# Designing a nanobody against an Actinomycetes pyridoxal-phosphate dependent enzyme

The target was a pyridoxal-phosphate dependent enzyme from Actinomycetes, possibly a single domain of the full protein.

Target sequence: MGLELAGATTHFDAALIALGGGALATGVGHVMKSIRPEVDVICIQPHGAPAMTYSWHERRVITTDSTNTIADGVAGRHPIPAVLDDLLVVADDAILVHETSIIAGMKMLHDHAGLIVEPSAALGIAAIIEDPYRFAGRHVVTIVCGSNVDLDTYHRWIDGAPTVPK

Starting nanobody (VHH), 120 residues: QVQLVESGGGLVQAGGSLRLSCAASGSFFGISNMGWYRQAPGKQREVVATSSASNRAFYADSVKGRFTISRDNDKNTVDLQMNNLKPEDTADYYCRAYVSRYRGPSSEYWGQGTQVTVSS

In silico complex, binder last:
Amino acid sequence: MGLELAGATTHFDAALIALGGGALATGVGHVMKSIRPEVDVICIQPHGAPAMTYSWHERRVITTDSTNTIADGVAGRHPIPAVLDDLLVVADDAILVHETSIIAGMKMLHDHAGLIVEPSAALGIAAIIEDPYRFAGRHVVTIVCGSNVDLDTYHRWIDGAPTVPK
Amino acid sequence: QVQLVESGGGLVQAGGSLRLSCAASGSFFGISNMGWYRQAPGKQREVVATSSASNRAFYADSVKGRFTISRDNDKNTVDLQMNNLKPEDTADYYCRAYVSRYRGPSSEYWGQGTQVTVSS
Repeated sequence: MGLELAGATTHFDAALIALGGGALATGVGHVMKSIRPEVDVICIQPHGAPAMTYSWHERRVITTDSTNTIADGVAGRHPIPAVLDDLLVVADDAILVHETSIIAGMKMLHDHAGLIVEPSAALGIAAIIEDPYRFAGRHVVTIVCGSNVDLDTYHRWIDGAPTVPK
Repeated sequence: QVQLVESGGGLVQAGGSLRLSCAASGSFFGISNMGWYRQAPGKQREVVATSSASNRAFYADSVKGRFTISRDNDKNTVDLQMNNLKPEDTADYYCRAYVSRYRGPSSEYWGQGTQVTVSS
């Protein structure tokens, strides 16, 4: 994943990466810092699963008692210390997004790109929706990976039904 | 509650320099992005410069080489050193921070703005 982004010929200013246990974010982050060190690496969690984002800002491991998000692919409570240490080196920022923005991001991926994705794949789009002033005038990339989603659950999210992660 | 307070605006002759400062205070977990935006009369608000939590800077093309952003994470401040000012830099300058709060998603906060006027 990170080598594919680093090998792209298109200029971009920032990469928006889903942050769960940290494997994707640290992998992409290390490649970016090595090959495209000018790219801002921004990690995104749902506010219902904030442990790594809290830990990153506090520069120490912070655990949480529970998670509450439709983005169950990133719903971690217990940051691994070695992963946090890596993330402190390679991430330039970490932010929390609303569940409603995740759903809006999933809709945008379907409506404009024809992709049915799981909620964690929409975290980058959710961040843009919530913070447009930060990204205005910039070339931004996000990783859209993961379509392991139950279609009935997907339609409930997209059609405005209350969220119930499976 | 988060508050951003700007200072350092004013009137300056073309070619001159100003330094803007912004301090964040209040109850928050951490600050993600901090930066400066500007709005001239009749125009849309635009980015000038931003700094990530890791002190990575971004600059609009119109200010590269003339402006320098610096961020102090211990004091929760972001400063904008503006050199070689031009009349087209005249605008209201706004500090913006994207803040991680206790119990909730990250959120944007804006200062009240500080006026910069560059006379020819």

The site included helical residues from Thr53 to Glu58, a loop and strand from Asp92 to Leu96, and a stretch from Glu130 to Arg138. Numbering runs sequentially along each chain, with no antibody scheme. All structures and binding outcomes here were computed, not measured.

Each round tested one swap in the binder against the parent sequence, the best design up to that point.

## Round 1: S32W

The S32W change was predicted to hurt binding. Ser32, in CDR1, had hydrogen-bonded to the target's Asp93, and with tryptophan the binder could not be placed reliably. The large indole probably did not fit where the small hydroxyl had. The swap was dropped.

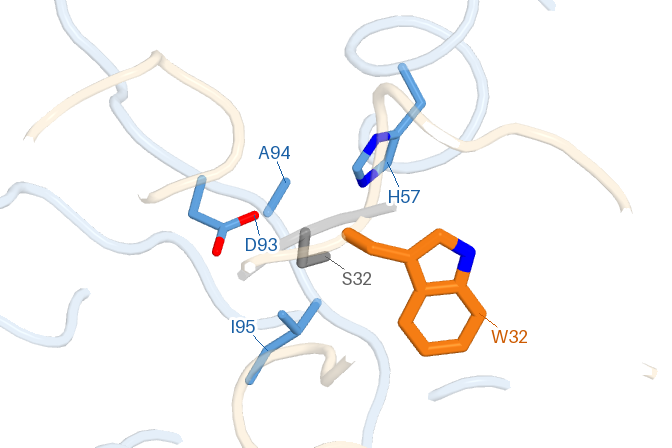
S32W overlaid on the parent's pose near target His57, Asp93, Ala94 and Ile95, with the old side chain gray, the new one orange and target residues blue. The close-ups each come from a single predicted structure, whose polar contacts are dashed; the text follows the consensus of the predictions, so the two can differ.

## Round 2: F58D

Modeling suggested that, upon F58D, the binder lost affinity for the target. Phe58, in CDR2, had rested against the target's Arg138, whereas the variant had no dependable binding mode. Aspartate can pair with arginine, but the ring's broad surface apparently mattered more. Phe58 stayed.

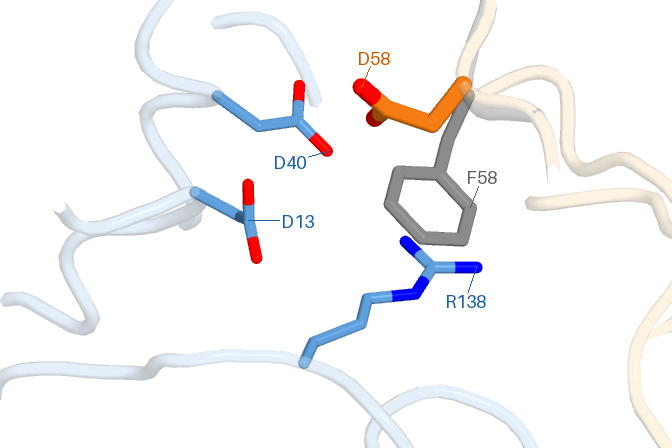
F58D overlaid on the parent's pose, with target Asp13, Asp40 and Arg138.

## Round 3: R56K

R56K in the binder was expected to raise affinity for the target. Like the arginine, Lys56 in CDR2 formed a salt bridge with the target's Asp92, hydrogen-bonded to the Pro37 backbone and lay against Glu38 and Asp40, close to the like-charged Lys33. It also reached Val39, hydrogen-bonding to its backbone, while the binder's Glu108 no longer sat near the target's Asp131. The slimmer cation may have fitted this mostly acidic patch better. R56K entered the parent sequence.

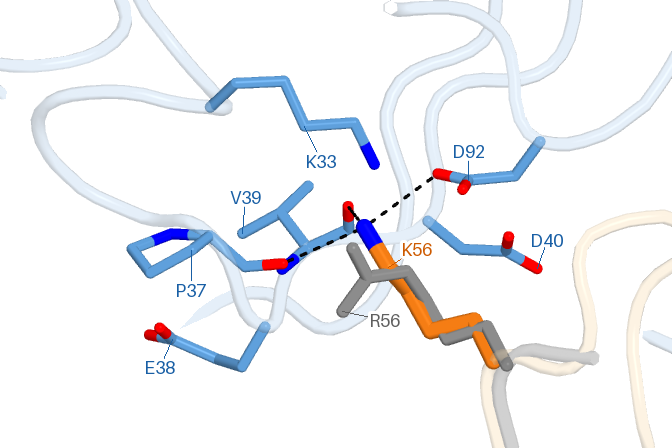
R56K among target Lys33, Pro37, Glu38, Val39, Asp40 and Asp92.

## Round 4: F29M

The F29M change was predicted to be neutral for binding. Methionine kept this CDR1 position's contacts with the target's Tyr54 and His57 and added Glu58. Elsewhere, the binder's Ser100 gained a hydrogen bond to His57, while its Ser52 and Lys56 lost some packing. A flexible hydrophobic chain seemed an adequate substitute for the ring, but the parent was unchanged.

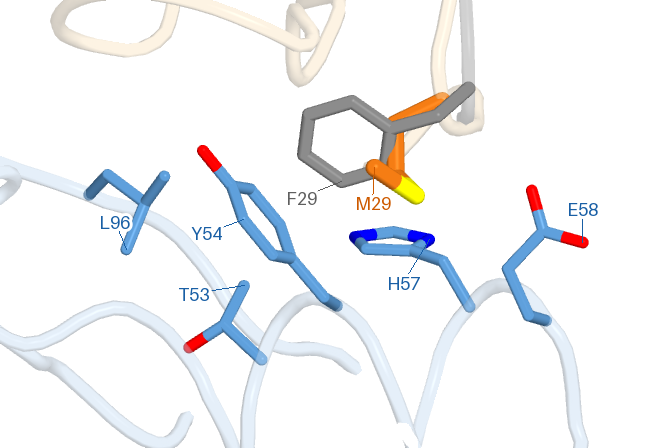
F29M beside target Thr53, Tyr54, His57, Glu58 and Leu96.

## Round 5: S54D

Modeling suggested that, upon S54D, the binder lost much of its affinity. Ser54, in CDR2, had hydrogen-bonded to the target's Asp92 through both backbone and side chain. The variant gave no trustworthy complex, plausibly because it forced a larger, negative group against another carboxylate. It was discarded.

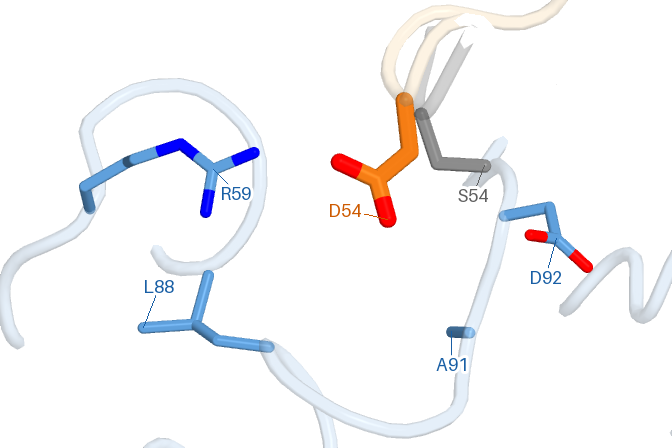
S54D with target Arg59, Leu88, Ala91 and Asp92.

## Round 6: G30R

G30R in the binder was expected to lower affinity. Gly30, in CDR1, had only grazed the target's His57, and with arginine the binder's placement became uncertain. A long, charged chain may have suited this surface poorly, though no contacts were available to show why. The swap was set aside.

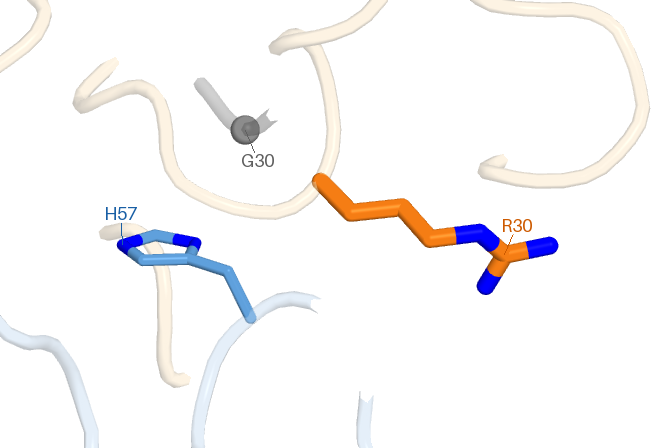
G30R overlaid on the parent's pose, next to target His57.

## Round 7: S54G

The S54G change was predicted to help binding greatly. Gly54 gave up serine's side-chain contacts with the target's Asp92 but kept the backbone hydrogen bond. The binder's Ser32 gained hydrogen bonds to Asp93 and Arg134, and its Ser52 met Asp93, although Ala53 and Lys56 lost their bonds to the Asp92 and Val39 backbones, respectively. Together with S54D, this suggested a tight turn that settled best without a side chain. S54G joined R56K in the parent sequence.

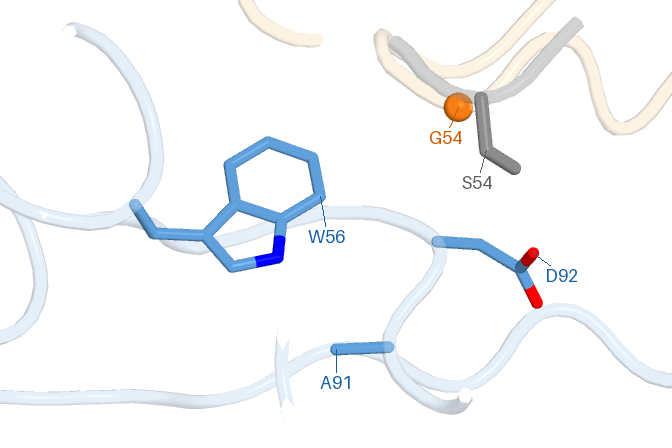
S54G near target Trp56, Ala91 and Asp92.

## Round 8: R96T

Modeling suggested that, upon R96T, the binder lost a great deal of affinity. Arg96, in CDR3, had formed a salt bridge with the target's Asp131 and lain against Tyr133. Threonine, short and uncharged, held neither contact, and the binder's Glu108 ended up near the like-charged Asp131. New hydrogen bonds from the binder's Ser32 and Ala53 evidently did not compensate, so Arg96 stayed.

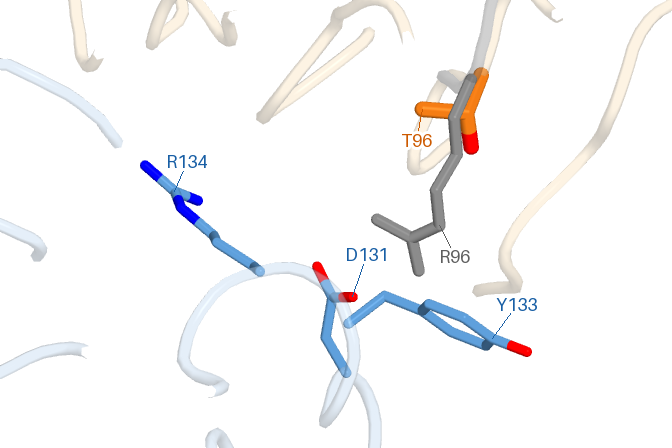
R96T facing target Asp131, Tyr133 and Arg134.

## Round 9: Y98F

Y98F in the binder was expected to leave affinity intact. This CDR3 ring still leaned on the target's Asp131 and now also touched Glu130. The tyrosine hydroxyl therefore appeared dispensable, but with no gain the parent kept Tyr98.

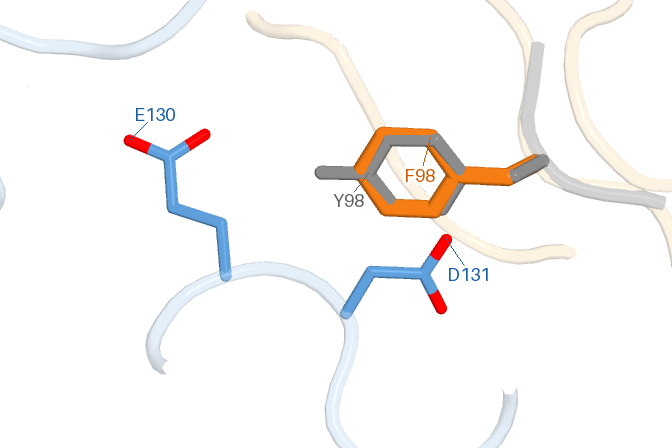
Y98F beside target Glu130 and Asp131.

## Round 10: F58Y

The F58Y change was computed to be neutral for binding. In the current parent, Phe58 contacted the target's Asp13 as well as Arg138, and tyrosine did the same. The shared ring seemed to do the work, with the hydroxyl adding no new bond. The swap was not adopted.

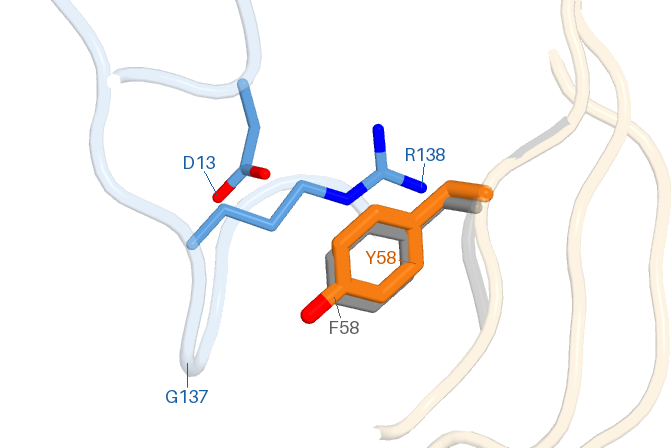
F58Y with target Asp13, Gly137 and Arg138.

## Round 11: N33Q

Modeling suggested that, upon N33Q, the binder's affinity fell sharply. Gln33, in CDR1, still touched the target's Arg134, but the binder's Ser32 lost its hydrogen bond to that residue, and Phe29 came away from the target's Thr53 and His57. The extra methylene may have displaced CDR1, a cost that Lys56's restored bond to the target's Val39 did not offset. Asn33 was retained.

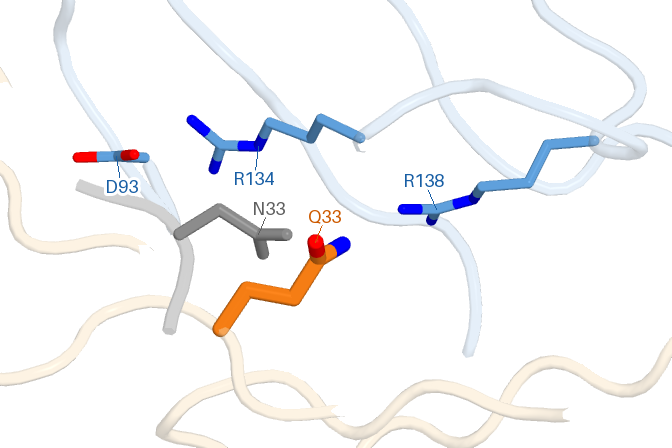
N33Q near target Asp93, Arg134 and Arg138.

## Round 12: S32M

S32M in the binder was expected to lower affinity severely. Ser32 had been hydrogen-bonding to the target's Asp93 and Arg134, and with methionine no reliable complex emerged. As with tryptophan, a larger and mostly nonpolar side chain probably did not fit this polar spot. It was rejected.

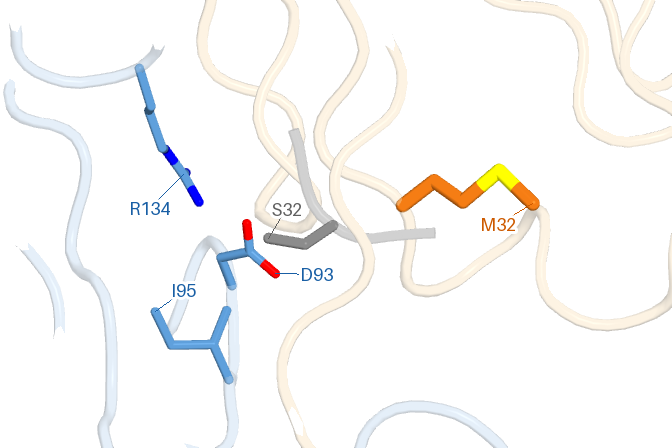
S32M overlaid on the parent's pose, with target Asp93, Ile95 and Arg134.

## Round 13: F58L

The F58L change was predicted to hurt binding. Leucine kept the contacts with the target's Asp13 and Arg138 and added a backbone hydrogen bond to Arg138, while the binder's Phe29 lost touch with Thr53. These shifts did not clearly explain the result, but the aspartate, tyrosine and leucine variants together suggested that Arg138 preferred a flat aromatic partner. Phe58 remained.

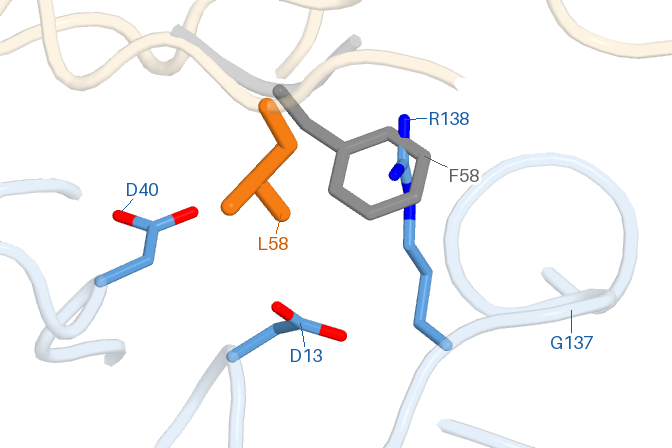
F58L among target Asp13, Asp40, Gly137 and Arg138.

## Round 14: G30F

Modeling suggested that, upon G30F, the binder gained affinity. Where glycine had just brushed the target's His57, phenylalanine nestled against Thr53, Tyr54, His57 and Leu96. The binder's Phe29 traded Thr53 and His57 for Glu58, its Gly104 and Ser106 gained hydrogen bonds to His47, and its Ser32 lost the bond to Asp93. This partly hydrophobic patch apparently welcomed a nonpolar ring where it had not accepted arginine. G30F was added to the parent sequence.

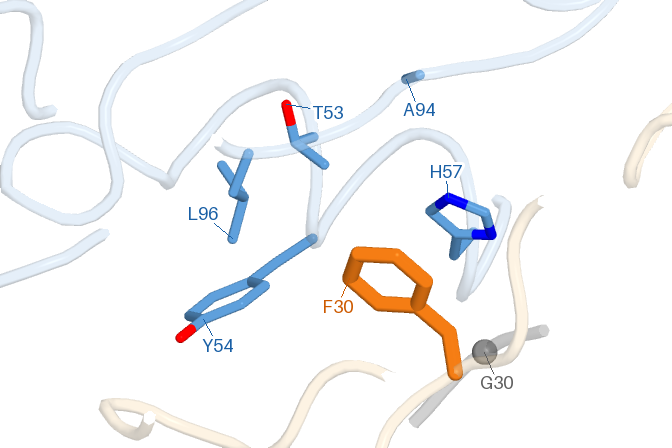
G30F with target Thr53, Tyr54, His57, Ala94 and Leu96.

## Round 15: R96Y

R96Y in the binder was expected to lower affinity. Tyrosine kept the contact with the target's Tyr133 but replaced the Asp131 salt bridge with a hydrogen bond. Further along CDR3, Tyr98 gained a bond to the target's Glu130, while Arg103 and Gly104 lost theirs to Tyr54 and His47. With threonine also costly, both reach and positive charge seemed to matter. The parent kept Arg96.

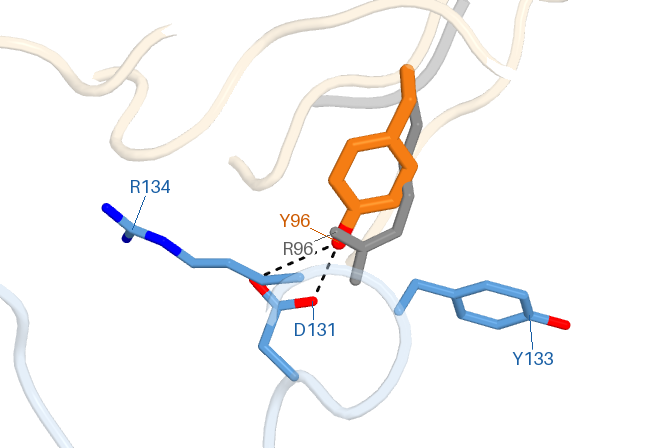
R96Y facing target Asp131, Tyr133 and Arg134.

## Round 16: S32D

The S32D change was predicted to hurt binding badly. In this parent, Ser32 made only glancing contact with the target's Asp93, Ile95 and Arg134. Aspartate pressed against Ile95 and brought its negative charge close to Asp93, and the binder's Gly104 lost its bond to His47. Repulsion probably compounded the crowding inferred for tryptophan and methionine. The swap was dropped.

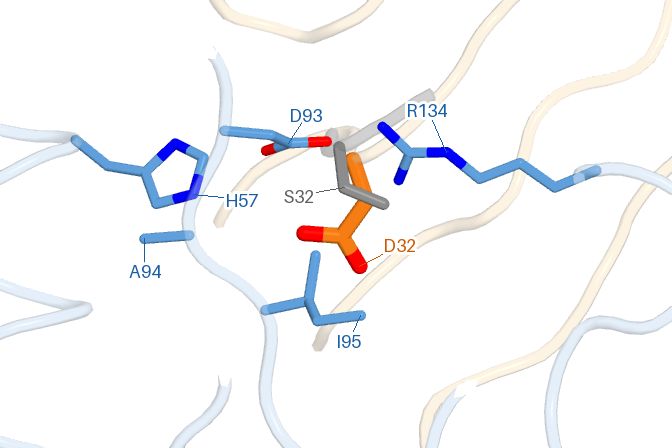
S32D near target His57, Asp93, Ala94, Ile95 and Arg134.

## The final design and what the target wants

The best design was G30F+S54G+R56K. It was predicted to bind far better than the starting nanobody, with a confidently modeled interface.

Final sequence: QVQLVESGGGLVQAGGSLRLSCAASGSFFFISNMGWYRQAPGKQREVVATSSAGNKAFYADSVKGRFTISRDNDKNTVDLQMNNLKPEDTADYYCRAYVSRYRGPSSEYWGQGTQVTVSS

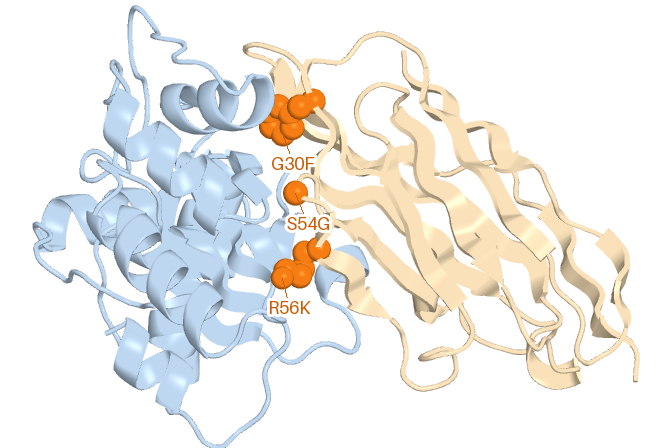
The whole final complex, with the target pale blue, the binder pale orange and the side chains that differ from the start as orange spheres.

In CDR1, the predictions favored a nonpolar ring at binder position 30, covering the target's Thr53, Tyr54, His57 and Leu96, with phenylalanine or methionine at 29. Positions 32 and 33 did best as the compact, polar serine and asparagine.

In CDR2, they favored glycine at 54, bonded backbone to backbone with the target's Asp92, and lysine at 56 among Glu38, Asp40 and Asp92. Position 58 called for an aromatic ring against Arg138.

In CDR3, they favored arginine at 96, paired with the target's Asp131, and accepted either tyrosine or phenylalanine at 98. The framework's Tyr37 and Trp110 joined Arg96 around the target's Tyr133, although neither was varied.

The predictions argued against acidic side chains at 32 and 54, which faced target aspartates, and against extra bulk at 32 or 33. They also disfavored arginine at 30, losing the ring at 58 and removing the positive charge at 96.